The chemical problem here is a mixed surface. Greasy and aromatic side chains sit beside histidine, threonine, acidic residues and exposed backbone, so a binder has to bury hydrophobic surface without leaving polar groups unsatisfied. The target is MraZ, a bacterial transcriptional regulator. Both the structures and the binding effects described here are computed from structure-based predictions, not measured, and whether any of these designs really binds is unknown.

Target sequence, MraZ: MEFQGVYYNSIDAKGRASIPARFREQLKELSEDDTLIVTQDRSGIVAYPVSEWNSFLAKFAQLPNDQFREDLYFTTVTPATHCTFDKQGRIQLPQSLREYCQLDTDGVRDVVIVGGARKIQIWNKTRYLEMLAEAEQRQVEARQKRIDLGL

Starting binder, a 68-residue minibinder: SRPRRAFEEFRENFEEFEEAAEENGGASERLFDSFEISLEIFRGIMPPEYAEAFEDMERRLRRLREAQ

The predicted pose of the binder on its target:
């Protein structure tokens, strides 16, 4: 399952994010629920289809009891929230996750919704553009590596 | 505490799920599985004073699942 695309949008005054129709259509084509599991990630907010989240939890249960597992538990597993689409294709982002991503600090906030492998990312737009600019800079410096890999 | 806040948000999320499932006449098995696993996760980290809350939520989840 691959969600592809970058969508510039905003959360509304209630903290709702509009999930792109393309992604919602893909969920239906795969017989997924109208619910995403939303949690925090280094990019900000990540949204999983229910089947992918259940798979994540099954793999998590198999991890050895070490610092990596404990950190993953508190940063990703415990903040996870089930978010069901409303009639307009929006999900209500939990306040704790909006605070984590510095959304809602000035009212209605700009976001970037990015498709990924088996998950969707929701970025604070300023953070996304900063990340993108830094990545573009590194790609200029990494020109030889791309040539060597035939990319 | 972060576990307490996360659990309280989960309780609210669980209640919203219950309401939606009742209004819609059910929910998918995957959603029931997801909430069941989440309950087990929180049971492992919350102090014993939450035991009655878990028992209540587990009973409610089972009854809701069986009713569909």
């Amino acid at each position: 399952m691959e969600f592809q695309g970058v969508y510039y949008n905003s959360i509304d005054a209630k903290g709702r994010a509009s999930i792109p129709a393309r992604f919602r259509e893909q969920l239906k084509e795969l017989s997924e629920d109208d619910t995403l599991i939303v949690t925090q990630d280094r990019s900000g907010i990540v949204a999983y289809p229910v089947s992918e989240w259940n798979s994540f939890l099954a793999k998590f249960a198999q991890l050895p009891n070490d610092q990596f597992r404990e950190d993953l538990y508190f940063t990703t597993v415990t903040p996870a929230t089930h978010c069901t689409f409303d009639k307009q294709g929006r999900i209500q982002l939990p306040q704790s996750l909006r605070e984590y991503c510095q959304l809602d600090t000035d009212g209605v906030r700009d976001v970037v919704i990015v498709g990924g492998a088996r998950k969707i990312q929701i970025w604070n737009k300023t953070r996304y553009l900063e990340m993108l600019a830094e990545a573009e800079q590194r790609q200029v410096e990494a020109r030889q590596k791309r040539i060597d890999l035939g990319l | 505490s972060r576990p307490r806040r996360a659990f309280e948000e989960f309780r609210e999320n669980f209640e919203e799920f219950e309401e939606a499932a009742e209004e819609n006449g059910g929910a998918s098995e995957r959603l029931f599985d997801s909430f069941e696993i989440s309950l087990e996760i929180f049971r492992g980290i919350m102090p014993p004073e939450y035991a009655e809350a878990f028992e209540d939520m587990e009973r409610r989840l089972r009854r809701l699942r069986e009713a569909q």

The binder is a bundle of three helices, and the first two face the target. In the starting model, helix 1 runs past target residues T78, T81, H82, S96 and E99. Helix 2 crosses a patch formed by target residues T35, V50, S51, L57, Y73 and V77, while the loop before it approaches target D33. Each variant below changes one binder residue of the working design, which is the best design so far.

## Variant 1: I41D

Problem: Binder residue I41 sits midway along helix 2, facing the target. Identify the impact of the substitution I41D on the binding strength of this binder.

Solution: Binding strength is predicted to decrease, so the working design stays as it is. I41 rests against target Y73 and V77, and its backbone hydrogen-bonds to Y73. With D41 the model gives no reliable placement, so no new contacts can be read. A likely reason is that a negative charge is poorly suited to a spot lined by an aromatic ring and a valine.

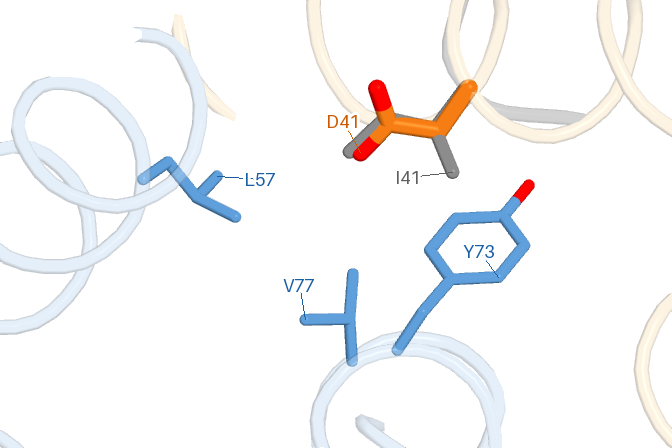
Close-up of I41D laid onto the earlier design's pose, with the old side chain gray, the new one orange and target residues L57, Y73 and V77 blue. Each close-up shows one of several predicted models, with close polar atoms joined by dashes; only those that persist from model to model count as bonds in the text.

## Variant 2: I41R

Problem: The same helix 2 position can take a long, positively charged side chain instead. Would I41R strengthen how the binder grips the target?

Solution: No, it is predicted to weaken the grip, and I41 stays. The isoleucine's contacts with target Y73 and V77 are again replaced by a side chain that the model cannot place with confidence. Since D41 and R41 carry opposite charges and both do worse, the inference is that charge of either sign is unwelcome here.

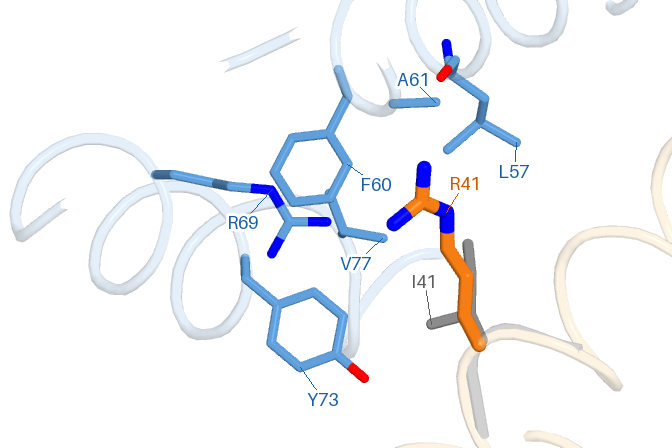
Close-up of I41R laid onto the earlier design's pose, with target residues L57, F60, A61, R69, Y73 and V77.

## Variant 3: I37V

Problem: I37 lies one helical turn before I41 on helix 2. Valine is also hydrophobic but one carbon smaller. Does I37V render the binder less effective at binding the target?

Solution: No, it is predicted to be about equally effective, and the working design keeps I37. Both side chains rest against target L57. The lost carbon probably matters little because the greasy contact survives.

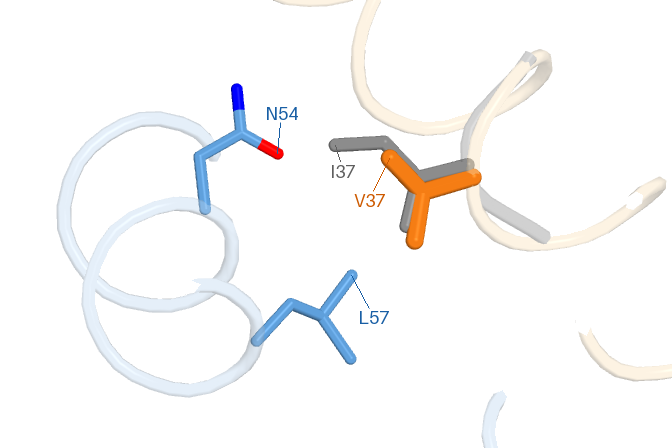
Close-up of I37V, with target residues N54 and L57.

## Variant 4: L31Y

Problem: L31 is near the start of helix 2. Tyrosine brings a bulky ring and a hydroxyl. Identify the impact of L31Y on the binding strength of this binder.

Solution: Binding strength is predicted to decrease, and L31 is retained. The leucine touches target D33, T35 and V50, whereas Y31 has no dependable modelled position. Tyrosine may simply be too large for the space leucine fills, though without a clear pose this remains an inference.

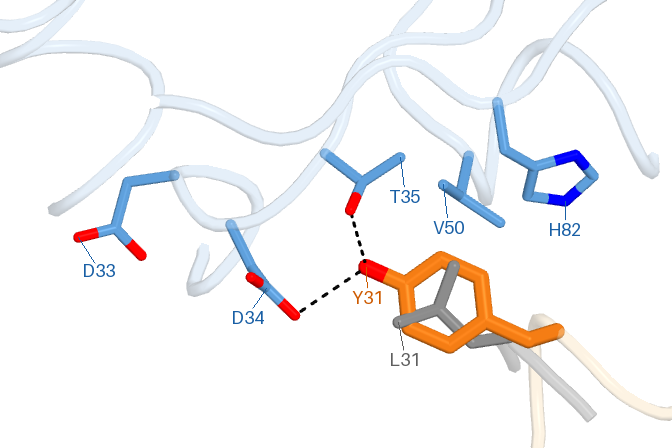
Close-up of L31Y, with target residues D33, D34, T35, V50 and H82.

## Variant 5: S34F

Problem: S34 sits on the target-facing side of helix 2. Phenylalanine replaces a small polar group with a large aromatic one. Would S34F strengthen how the binder grips the target?

Solution: Yes, it is predicted to strengthen binding, and the working design now carries F34. The serine hydrogen-bonds to target H82 and touches it. The phenylalanine gives up that hydrogen bond but reaches target I37, W53, T81 and H82, while binder L31 also gains contact with H82. The larger hydrophobic contact plausibly outweighs the lost polar one.

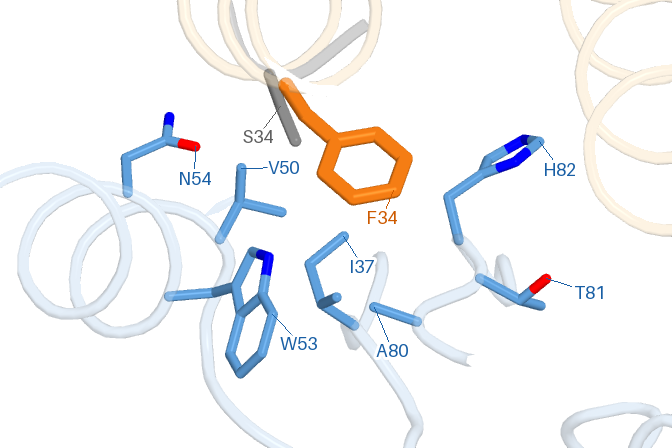
Close-up of S34F, with target residues I37, V50, W53, N54, A80, T81 and H82.

## Variant 6: F42H

Problem: F42 follows I41 on helix 2. Histidine keeps an aromatic ring but makes it smaller and polar. Does F42H render the binder less effective at binding the target?

Solution: No, it is predicted to be far more effective, and H42 joins the working design. The phenylalanine touches only target T78. The histidine keeps that contact, adds one with target Y73, and hydrogen-bonds to Y73 as well. Nearby, binder I41 gains target L57 and I45 gains target F60. A polar ring seems to suit this spot because it can both pack and hydrogen-bond.

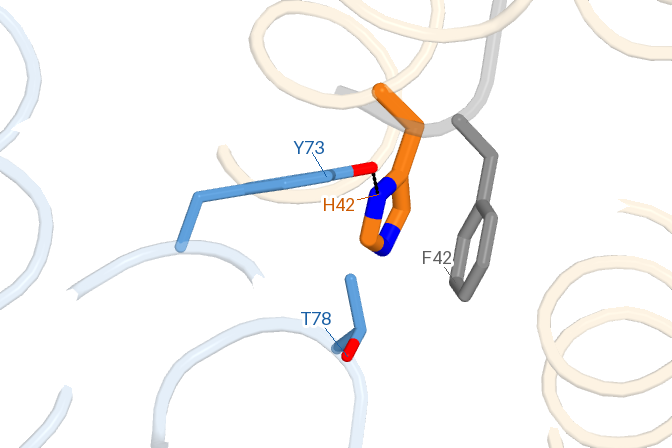
Close-up of F42H, with target residues Y73 and T78.

## Variant 7: M57L

Problem: M57 is in helix 3, the helix that does not face the target. Leucine is similarly hydrophobic. Identify the impact of M57L on the binding strength of this binder.

Solution: Binding strength is predicted to be essentially unaffected, and M57 stays. Neither side chain makes a lasting contact with the target, so a like-for-like hydrophobic swap gives the interface little to respond to.

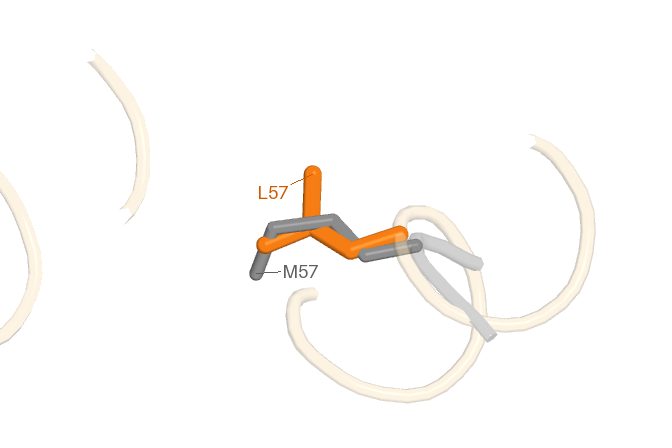
Close-up of M57L, with no target residue close enough to be drawn.

## Variant 8: N13D

Problem: N13 lies in the middle of helix 1. Aspartate has nearly the same shape as asparagine but carries a negative charge. Would N13D strengthen how the binder grips the target?

Solution: Yes, the prediction is a large gain, and D13 enters the working design. Yet the listed contacts are identical: both side chains touch target T81 and H82 and hydrogen-bond to H82, at its side chain and its backbone. The contacts alone therefore don't explain the result. Charge is the obvious difference, and it may favor a histidine that can become positively charged.

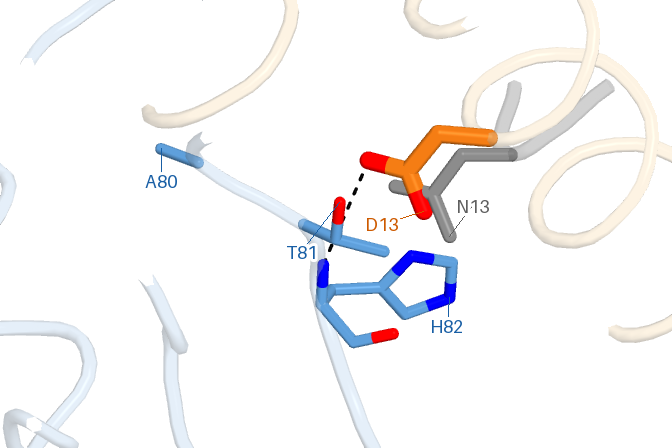
Close-up of N13D, with target residues A80, T81 and H82.

## Variant 9: L31G

Problem: Position 31 returns, this time with its side chain removed altogether. Does L31G render the binder less effective at binding the target?

Solution: Yes, it is predicted to be far less effective, so L31 stays. In the current model, L31 covers target V50 and H82, while G31 has only a marginal contact with H82. Binder F17 and F34 gain contact with H82, but that does not make up the loss. Glycine cannot supply the missing hydrophobic bulk, and it may also loosen the helix.

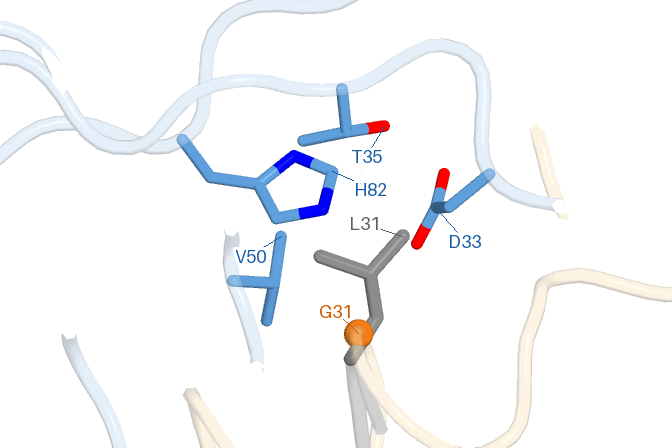
Close-up of L31G, with target residues D33, T35, V50 and H82.

## Variant 10: I45D

Problem: I45 is near the end of helix 2. Aspartate is smaller and negatively charged. Identify the impact of I45D on the binding strength of this binder.

Solution: Binding strength is predicted to stay about the same, and I45 is kept. The isoleucine touches target F60, R69 and Y73. D45 loses F60 but forms a salt bridge with R69 and still meets Y73, while binder R30 gains contact with target E32. The new charge pairing may roughly offset the lost greasy contact.

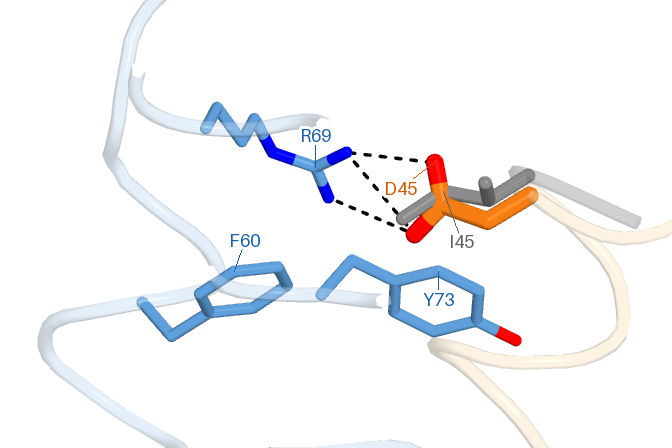
Close-up of I45D, with target residues F60, R69 and Y73.

## Variant 11: R30T

Problem: R30 stands at the start of helix 2. Threonine is much shorter and uncharged. Would R30T strengthen how the binder grips the target?

Solution: No, binding is predicted to stay roughly where it was, and R30 remains. The arginine forms a salt bridge with target D33, hydrogen-bonds to the backbone of S31, and touches V50 and S51. T30 keeps V50 and a hydrogen bond to D33, and the binder's own backbone still hydrogen-bonds to target N54. Those surviving contacts may be enough.

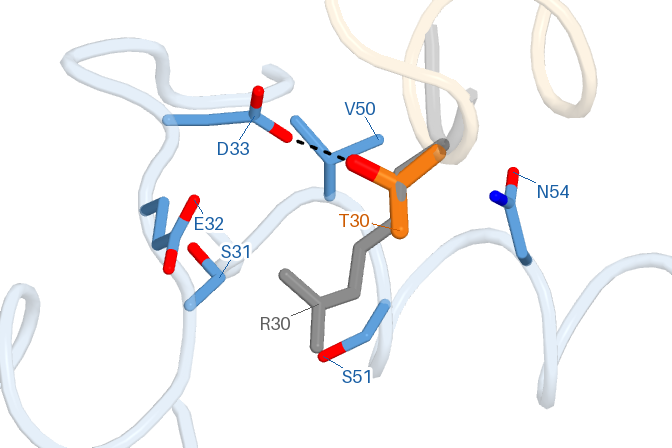
Close-up of R30T, with target residues S31, E32, D33, V50, S51 and N54.

## Variant 12: R2L

Problem: R2 is at the beginning of helix 1. Leucine swaps its charge for a compact greasy group. Does R2L render the binder less effective at binding the target?

Solution: No, it is predicted to be about equally effective, and R2 stays. Both side chains lie against target F74 and make no other listed contact, which suggests that the charge contributes little here.

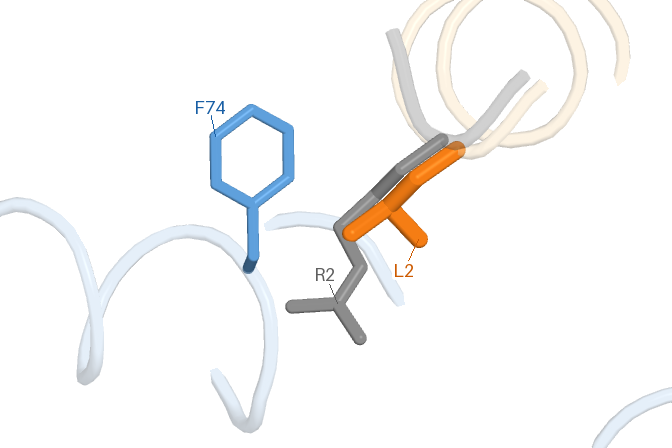
Close-up of R2L, with target residue F74.

## Variant 13: D13S

Problem: Serine at position 13 of helix 1 is still polar, but shorter and uncharged. Identify the impact of D13S on the binding strength of this binder.

Solution: Binding strength is predicted to fall sharply, and D13 stays. S13 still hydrogen-bonds to target T81 and H82, but the packing of D13 against both is gone, and binder L31 loses H82 too. Hydrogen bonding alone seems insufficient; the missing charge and reach are plausible reasons.

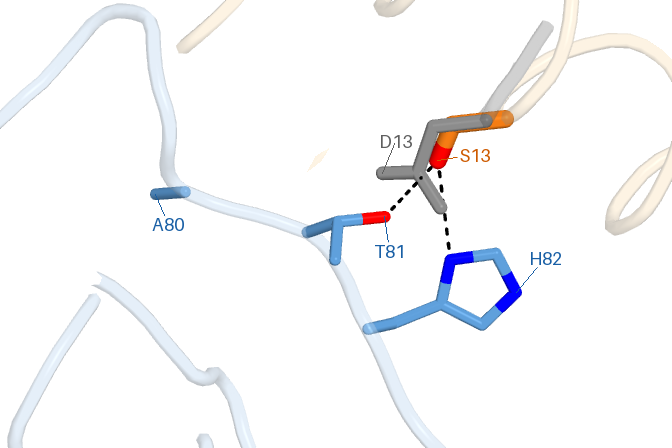
Close-up of D13S, with target residues A80, T81 and H82.

## Variant 14: F34Y

Problem: Tyrosine at position 34 of helix 2 keeps the aromatic ring and adds a hydroxyl. Would F34Y strengthen how the binder grips the target?

Solution: No, binding is predicted to stay much the same, and F34 is kept. The phenylalanine touches target I37, W53 and L57. Y34 keeps the first two but not L57, and binder D13 no longer packs against H82. The shared aromatic ring probably preserves most of what matters.

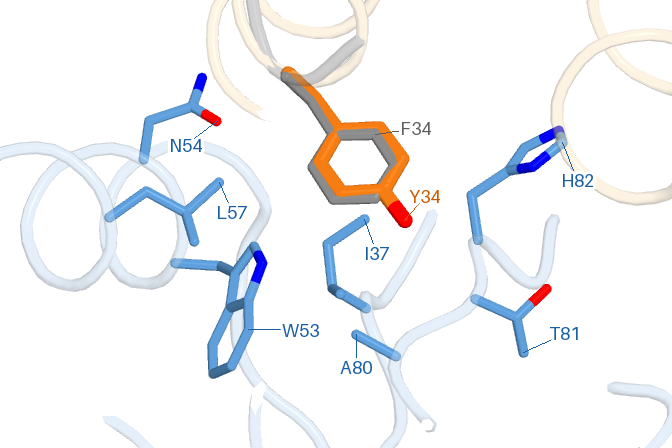
Close-up of F34Y, with target residues I37, W53, N54, L57, A80, T81 and H82.

## Variant 15: S28Y

Problem: S28 is in the loop leading into helix 2. Tyrosine is far larger. Does S28Y render the binder less effective at binding the target?

Solution: Yes, it is predicted to be far less effective, and S28 stays. The serine's hydrogen bond to target D33 disappears, and Y28 finds no lasting contact. Elsewhere, binder L31 loses H82 and I45 loses F60 and R69, while P3 gains F74. The bulky ring may disturb how the binder sits.

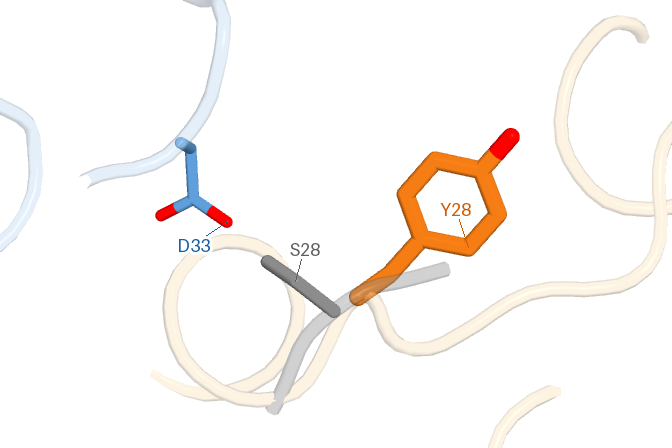
Close-up of S28Y, with target residue D33.

## Variant 16: E9D

Problem: E9 is on helix 1, one turn before D13. Aspartate keeps the charge on a shorter side chain. Identify the impact of E9D on the binding strength of this binder.

Solution: Binding strength is predicted to be about the same, and E9 stays for now. The glutamate hydrogen-bonds to target S96, while D9 only grazes it. That hydrogen bond therefore appears to contribute little.

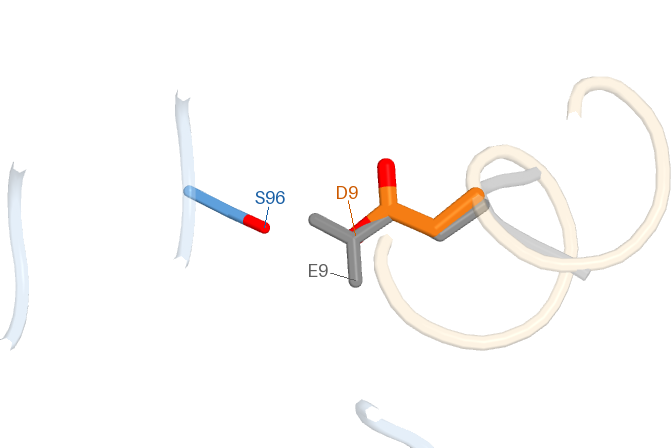
Close-up of E9D, with target residue S96.

## Variant 17: F17Q

Problem: F17 sits on helix 1, one turn after D13. Glutamine is polar and not aromatic. Would F17Q strengthen how the binder grips the target?

Solution: No, the grip is predicted to weaken greatly, and F17 stays. The phenylalanine has only a slight contact with target H82, and Q17 has no trustworthy modelled position. So small a contact does not explain so large a loss. F17 may matter more to the binder's own packing, but that is an inference.

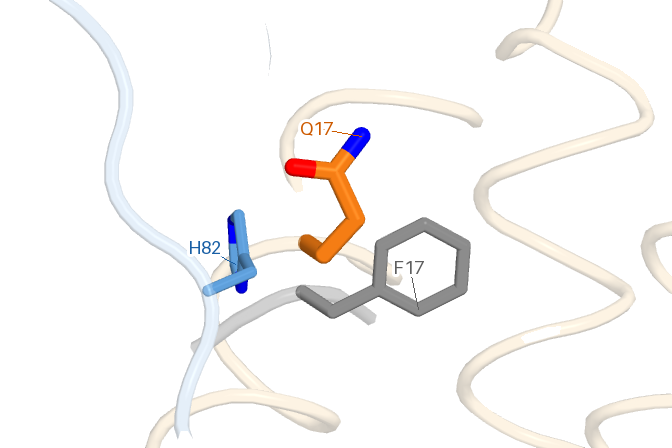
Close-up of F17Q, with target residue H82.

## Variant 18: E9H

Problem: Histidine at position 9 of helix 1 replaces a negative charge with a polar aromatic ring. Does E9H render the binder less effective at binding the target?

Solution: No, it is predicted to be more effective, and H9 enters the working design. The glutamate's hydrogen bond to target S96 gives way to hydrogen bonds with T81 and with the backbone of P79 and A80, plus packing on P79 and T81. The ring's ability to do both jobs plausibly explains the gain.

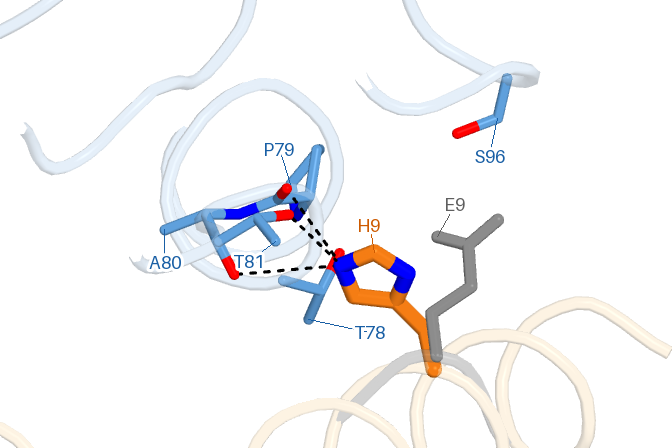
Close-up of E9H, with target residues T78, P79, A80, T81 and S96.

## Variant 19: D13V

Problem: Valine at position 13 of helix 1 is hydrophobic and cannot hydrogen-bond through its side chain. Identify the impact of D13V on the binding strength of this binder.

Solution: Binding strength is predicted to decrease, and D13 stays. V13 still touches target T81 but loses every contact with H82, and binder H9 loses its contacts with T81. Binder R30 gains target E32, without rescuing the result. A greasy side chain probably cannot replace the polar, charged one beside H82.

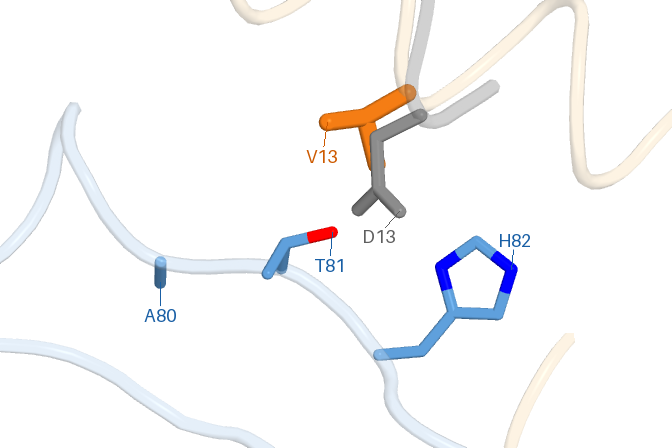
Close-up of D13V, with target residues A80, T81 and H82.

## The final design

The best design overall is the one carrying S34F, F42H, N13D and E9H. It is predicted to bind far more strongly than the starting binder, with a confidently modelled interface.

Final binder sequence: SRPRRAFEHFREDFEEFEEAAEENGGASERLFDFFEISLEIHRGIMPPEYAEAFEDMERRLRRLREAQ

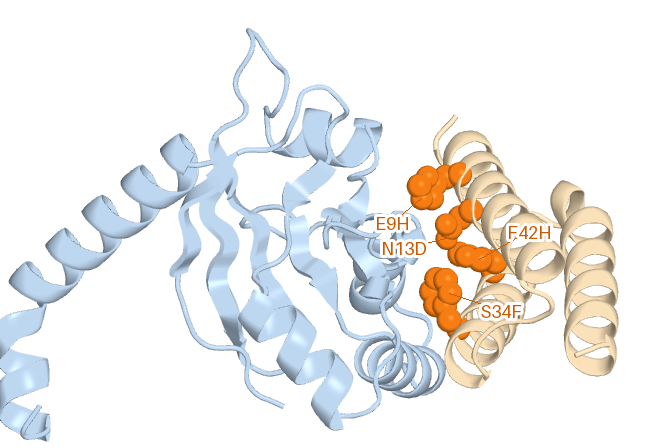
The whole final complex, with the target pale blue, the binder pale orange and the side chains that differ from the start shown as orange spheres.

## What this target wants from a binder

The predictions favor a helix 2 with a greasy face and well-placed polar contacts. Position 41 calls for an uncharged hydrophobic side chain against target L57, F60 and Y73. Position 31 wants leucine's middling size, since both tyrosine and glycine do worse. Position 34 favors an aromatic ring near target I37 and W53, with phenylalanine and tyrosine about level. Position 42 favors histidine, which packs against target Y73 and T78 and hydrogen-bonds to Y73.

On helix 1, position 13 favors aspartate beside target T81 and H82; asparagine, serine and valine all fare worse, which fits a role for negative charge without proving it. Position 9 favors histidine, which reaches the backbone of P79 and A80, over either acidic residue tried. F17 is best left alone, although its target contacts don't show why.

Other positions are more forgiving. Positions 2, 30, 37 and 45 each tolerate the one substitution tried, as does position 57, away from the interface. What the predictions advise against is charge at position 41, lost bulk at position 31, and a large ring at loop position 28, where a small serine hydrogen-bonds to target D33.